# Substitutions in a minibinder against a phosphoribosyltransferase domain

The target is a phosphoribosyltransferase domain-containing protein from Balneolaceae.

Target sequence: MMILLDSKHMHRTIKRMSYQILEEAGDSSVCLVGINSRGFALAGILKESLDEVMPNPADIYQFREKSDETILFRNPPSESQILVIVDDVIFSGETMFNCFQKIPELFLYQKICVTVLADRGHRKFPILAGIVGLHVPTKLNEHVELLLDGNKPGQLVLIKR

Starting binder: MKILSPEMHKRFNEVFFKYFLKQGLISSLEDFYILAKEKYKEFVELSEEEQEKILSSLEEFLQ

All structures and binding effects described here come from computation, not experiment.

## The third helix and the target's strand

Round 1 changes the binder's glutamate 60 to lysine, and predicted binding is essentially unchanged. Neither side chain makes lasting contact with the target from this spot on the third helix, which probably explains why reversing the charge matters so little. The starting sequence remains the working design.

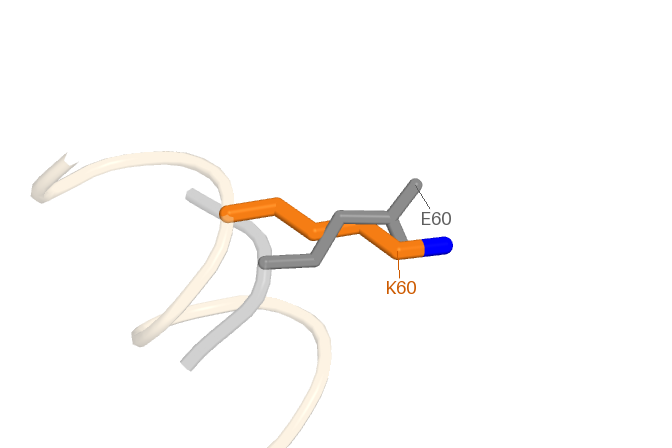
Glutamate 60 to lysine, with the old side chain gray and the new one orange; target residues are blue in close-ups, but none is near enough to appear here. Throughout, dashed lines are the polar contacts of just the one model drawn; the text counts only contacts that most of the models share.

In round 2, glutamate 30 to asparagine, the binder is predicted to bind more weakly. From the second helix, Glu30 lies against the target's strand at Ile112, Cys113 and Val114, and hydrogen bonds to the backbone of Val114 and Gly130. The variant cannot be placed reliably, but a shorter, uncharged side chain may be unable to keep those bonds. Glu30 stays.

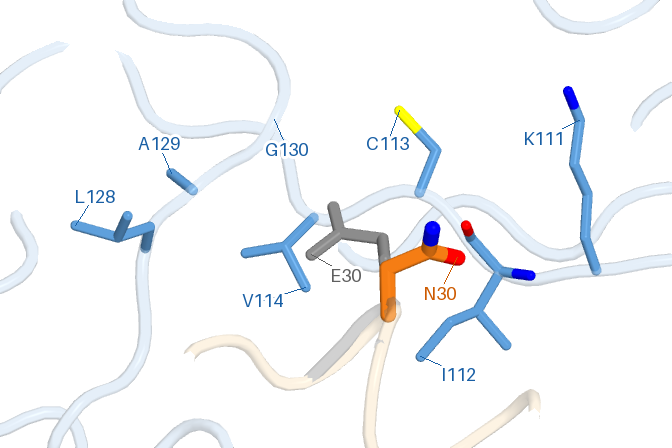
Glutamate 30 to asparagine, beside target Ile112, Cys113, Val114 and Gly130.

## The first helix near target Gln101

Round 3 combines histidine 9 to glutamine, asparagine 13 to valine and glutamate 14 to glutamine, and predicted binding is sharply reduced. In the working design, His9 rests on the target's Phe107, Asn13 only grazes the helix around Phe100, and Glu14 hydrogen bonds to the target's Gln101. The variant has no dependable pose, and this round cannot separate the three effects. The set is dropped.

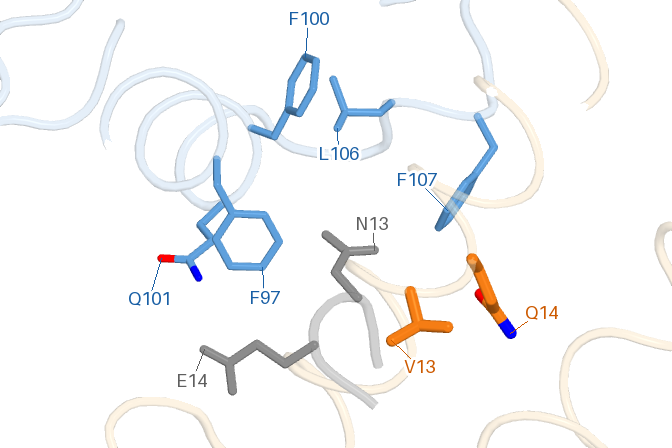
Asparagine 13 to valine and glutamate 14 to glutamine, near target Phe97, Gln101 and Phe107.

Round 4 changes isoleucine 3 to alanine, asparagine 13 to histidine and glutamate 14 to proline, and the modelled interaction gets weaker. Ile3, in the binder's opening loop, had only brushed the target's Glu105. Proline cannot reproduce Glu14's side-chain bond to Gln101 and tends to disrupt helices, making it a plausible cause, though the new pose is uncertain and no substitution is isolated. None is kept.

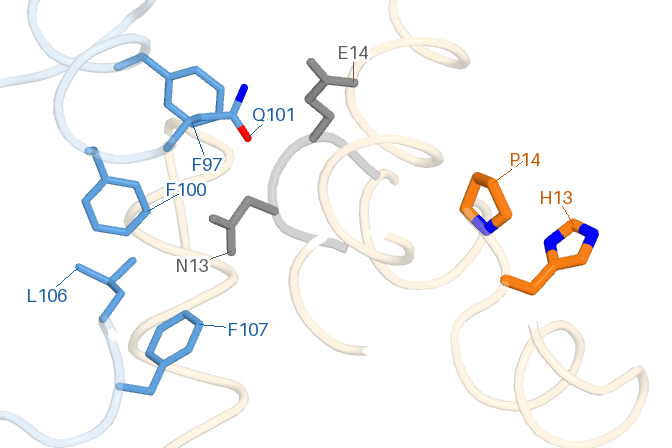
Asparagine 13 to histidine and glutamate 14 to proline, with the variant laid onto the earlier design's pose near target Phe97, Gln101 and Phe107.

## The second helix and its adjoining loop

Round 5, tyrosine 40 to methionine, leaves predicted binding about the same. Both residues lean on the target's Phe107, so a flexible hydrophobic chain appears able to stand in for the ring. The working design keeps Tyr40.

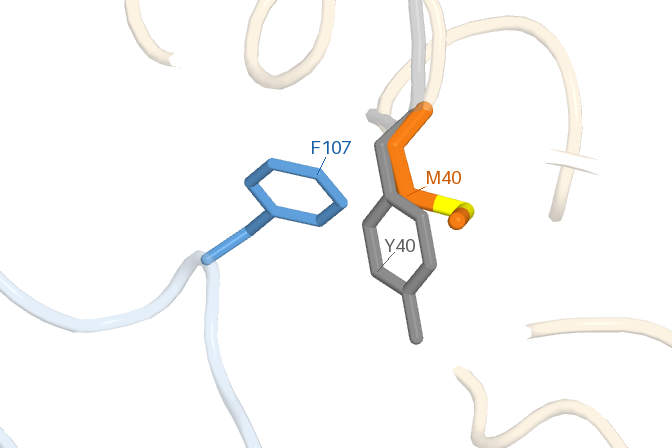
Tyrosine 40 to methionine, next to target Phe107.

With phenylalanine 17 to tryptophan, tyrosine 33 to proline and alanine 36 to valine in round 6, the binder is predicted to bind far worse. Phe17 had covered the target's Phe97 and Ile127, Tyr33 had nestled among residues including Phe100, Leu106 and Ile112, and Ala36 had met Phe107. No trustworthy pose emerges. Proline could bend the helix and the two larger residues could crowd the interface, but their shares are unknown. All three are discarded.

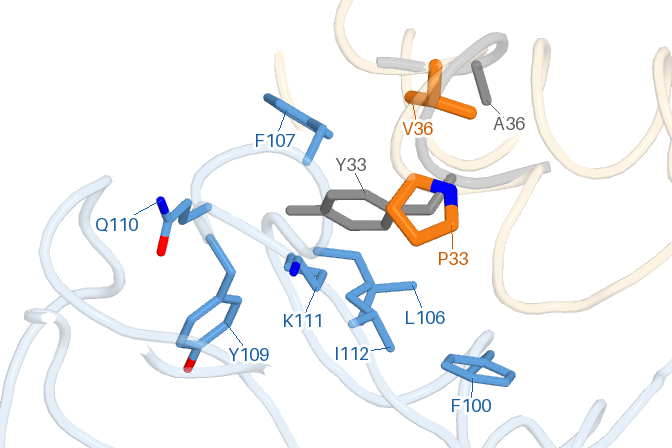
Tyrosine 33 to proline and alanine 36 to valine, near target Phe100, Leu106, Phe107 and Ile112.

Round 7, glutamate 30 to arginine, is expected to reduce affinity. The variant's placement is uncertain, but arginine has ample length and still does not substitute for Glu30 at the target's Val114 and Gly130. Together with the asparagine result, this suggests that the site favors a carboxylate, which readily accepts hydrogen bonds from backbone NH groups. Glu30 is retained.

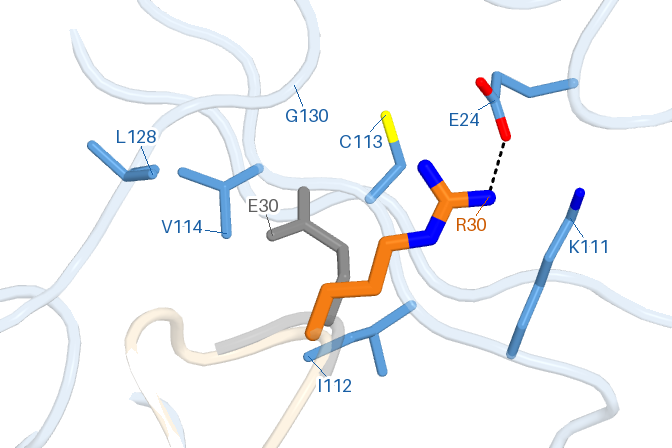
Glutamate 30 to arginine, near target Glu24, Ile112, Val114 and Gly130.

Round 8 changes alanine 36 to leucine, and the modelled interaction gets much weaker. Alanine's methyl group sits directly against the target's Phe107, while the leucine variant finds no convincing pose. Extra hydrophobic bulk helps only where there is room, and here it probably pushes the surfaces apart. Ala36 stays.

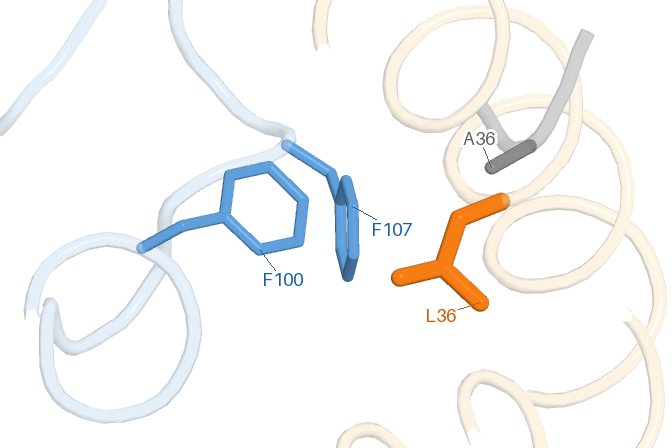
Alanine 36 to leucine, beside target Phe100 and Phe107.

After serine 28 to glutamine in round 9, predicted binding is effectively unchanged. The longer side chain reaches from the binder's loop to lie against the target's Leu128, which serine scarcely reached. This added contact apparently contributes little, and it is not carried forward.

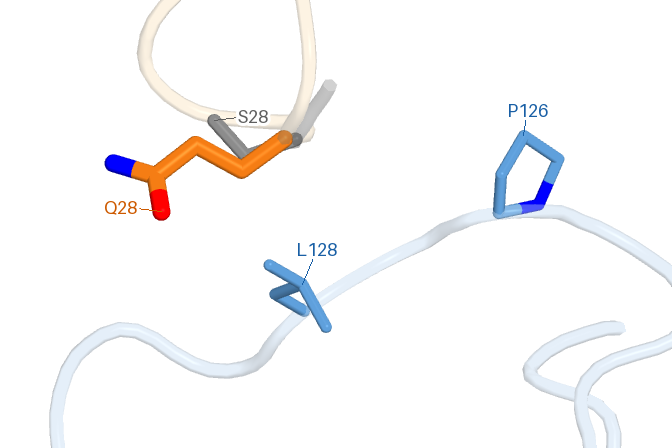
Serine 28 to glutamine, near target Pro126 and Leu128.

Round 10, tyrosine 33 to lysine, is predicted to bind much more weakly. Tyr33 fits against the target's Phe100, Leu106, Phe107, Tyr109, Lys111 and Ile112, and hydrogen bonds to the backbone of Leu106 and Tyr109. The variant has no reliable pose, but a narrow, charged chain is likely a poor filler for this largely hydrophobic site. The working design is unaltered.

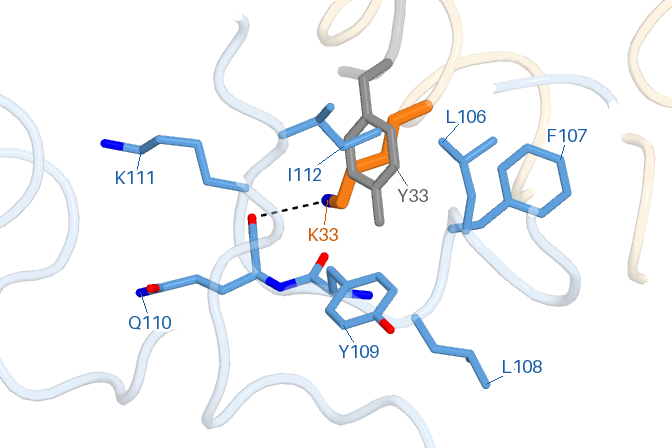
Tyrosine 33 to lysine, among target Leu106, Phe107, Tyr109 and Ile112.

Round 11 changes tyrosine 33 to phenylalanine, with no appreciable change in predicted binding. Phe33 gives up the hydrogen bonds but keeps the ring's neighbors and adds the target's Gln110. Elsewhere, the binder's Ser27 and Lys37 gain bonds to the backbone of target Leu128 and Phe107, respectively, which may compensate. The ring seems to matter more than the hydroxyl. Tyr33 remains in the working design.

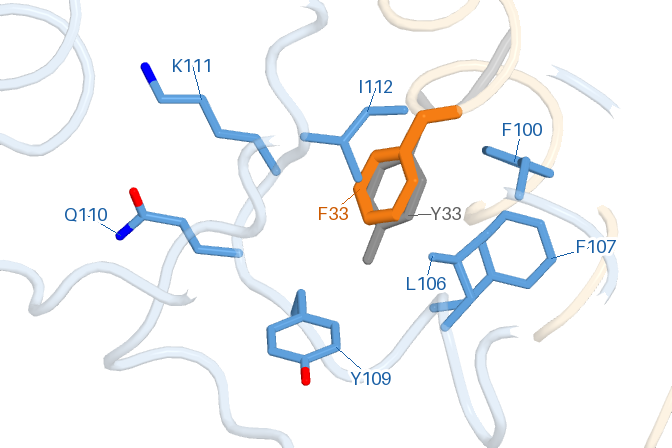
Tyrosine 33 to phenylalanine, among target Phe100, Leu106, Phe107, Gln110 and Ile112.

In round 12, tyrosine 40 to asparagine, predicted binding is improved. Asn40 touches the target's Phe107 as tyrosine did, so the local contact does not explain the gain. Farther away, the binder's Ile3 meets target Leu108, Pro6 meets target Pro104, and His9 bonds to the backbone of target Phe100, while Leu29 and Tyr33 lose some packing. A small shift in how the binder sits may be responsible. This variant becomes the working design.

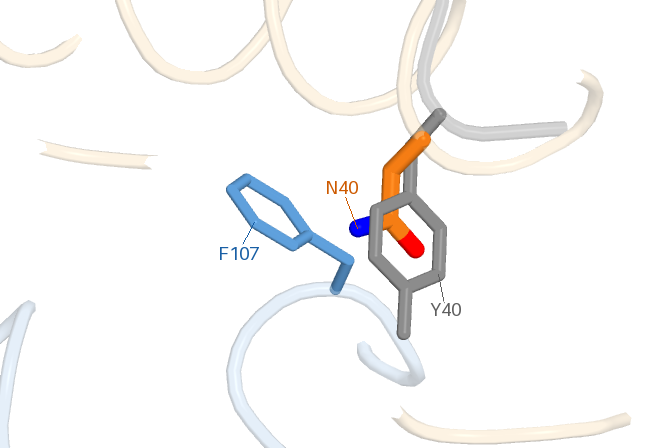
Tyrosine 40 to asparagine, next to target Phe107.

## Both helices around target Phe97 to Phe107

Round 13 changes histidine 9 to glutamine alone, and the binder is predicted to bind worse. In the working design, His9 hydrogen bonds to the backbone of the target's Phe100 and Ile103 and fits against Gln101, Pro104, Leu106 and Phe107. Gln9 keeps only Phe107, and the binder's Met1 and Ile3 also lose contacts. A new bond from the binder's Asn13 to Gln101 does not make up for this. Histidine's flat ring seems to combine packing and bonding in a way glutamine cannot, so it stays.

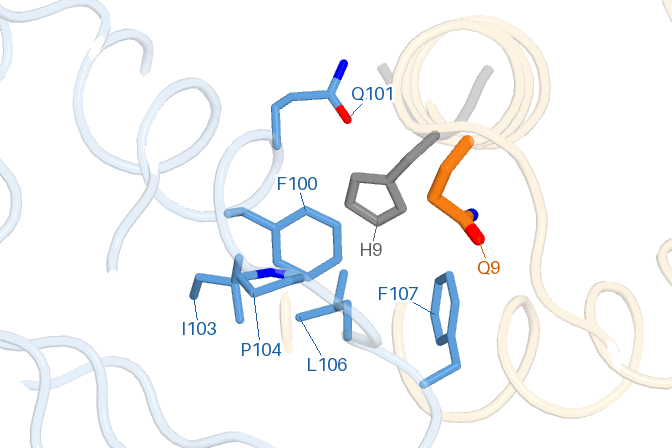
Histidine 9 to glutamine, among target Phe100, Gln101, Ile103, Pro104 and Phe107.

Round 14, asparagine 13 to valine, is expected to enhance affinity greatly. Valine keeps asparagine's contacts with the target's Phe97 and Phe107 and adds Gln101. A compact nonpolar group probably suits these aromatic neighbors better than an amide, which is costly to strip of water. The predicted gain comes even though the binder's Glu30 loses its packing on target Val114 and its bond to Gly130. Val13 joins the working design. It was also in the round 3 variant, where Gln9 may have masked its benefit, although the background differed.

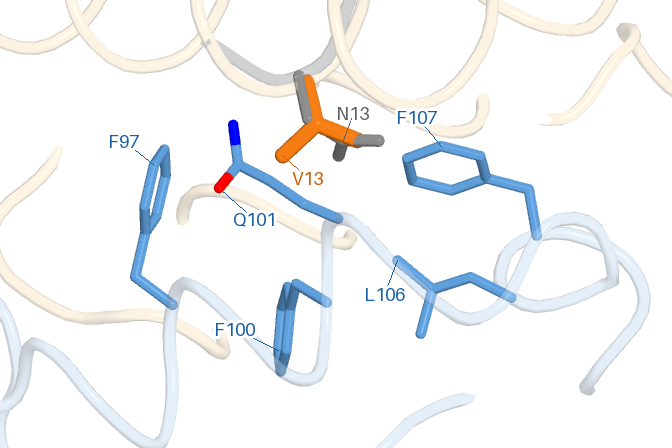
Asparagine 13 to valine, near target Phe97, Gln101 and Phe107.

Round 15 combines glutamate 14 to glutamine, tyrosine 33 to phenylalanine and asparagine 40 back to tyrosine, and the binder is predicted to bind more tightly. Glu14 had drifted almost out of contact, whereas Gln14 lies against the target's Gln101 and hydrogen bonds to it. Phe33 again forgoes the backbone bonds and picks up Gln110, and Tyr40 keeps the contact with Phe107. The binder's Met1, Ile3 and Glu30 also gain packing. The amide pairing is an appealing explanation, but the gain belongs to the set, and all three are carried forward.

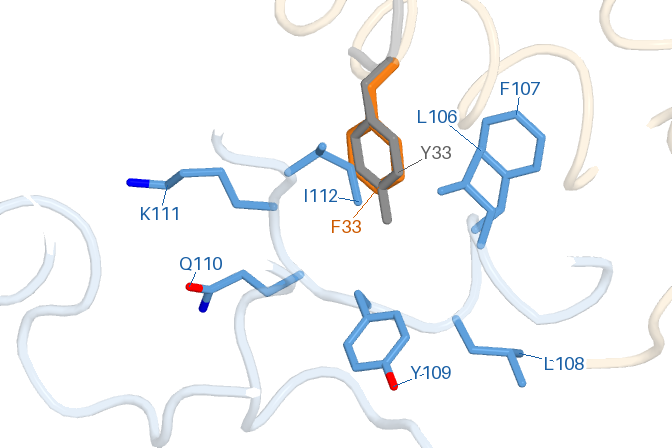
Tyrosine 33 to phenylalanine, among target Leu106, Phe107, Gln110, Lys111 and Ile112.

Round 16 changes histidine 9 to asparagine, phenylalanine 17 to glutamine and glutamate 30 to alanine, and predicted binding is greatly reduced. Asn9 bonds to the backbone of the target's Phe100 and Gln101 but, of histidine's packing partners, keeps only Pro104. Gln17 still touches Phe97 and Phe125 but loses Ile127. Ala30 has no bonds to Val114 or Gly130 and merely brushes Ile112. The binder's Gln14 also loses its bond to Gln101. Several regions loosen together, so no single substitution can be blamed, and the set is dropped.

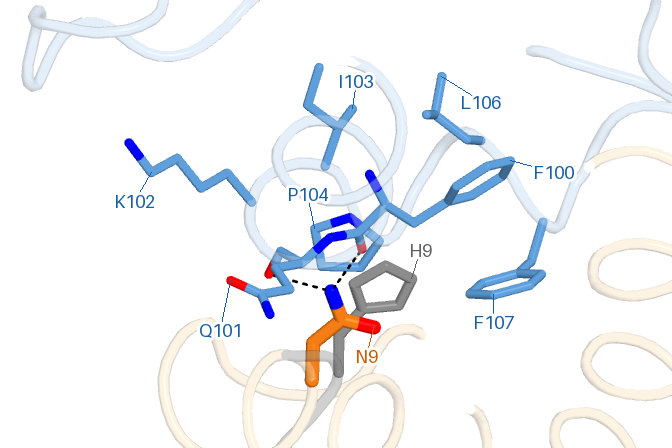
Histidine 9 to asparagine, near target Phe100, Gln101, Pro104 and Phe107.

## What the target favors

The best design overall comes from round 15. It differs from the start by Val13, Gln14 and Phe33, has a confidently modelled interface, and is predicted to bind far more tightly.

Final binder: MKILSPEMHKRFVQVFFKYFLKQGLISSLEDFFILAKEKYKEFVELSEEEQEKILSSLEEFLQ

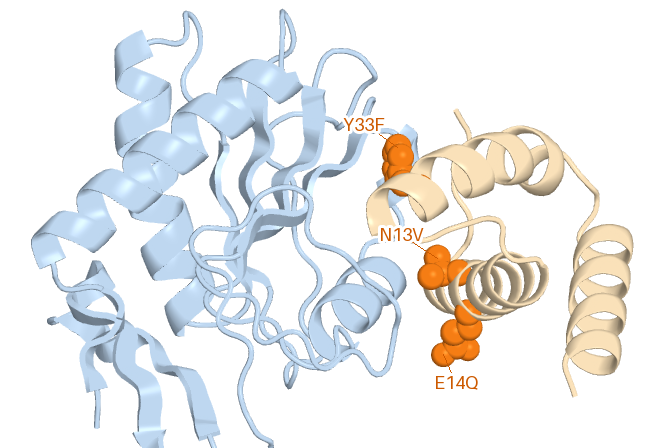
The whole final complex, with the target pale blue, the binder pale orange and side chains that differ from the start shown as orange spheres.

The predictions favor a close, mostly nonpolar fit around the target's Phe97, Phe100 and Phe107. On the binder, that means compact valine at 13, an aromatic ring at 33, either tyrosine or phenylalanine, and small alanine at 36. Phe17 and Leu29 extend the hydrophobic surface toward the target's Ile127, though neither was varied alone.

The favored polar residues largely engage the target's backbone: His9 at Phe100 and Ile103, and Glu30 at Val114 and Gly130. Gln14 pairs with target Gln101 and the untested Lys37 forms a salt bridge with target Glu79, but their individual worth is unknown. Position 40 accepts varied side chains, and the substitutions tried at 28 and 60 make little difference.

The predictions argue against added bulk at 36, lysine at 33, and replacing His9 or Glu30. Proline within the contacting helices also looks risky, although it appeared only alongside other substitutions.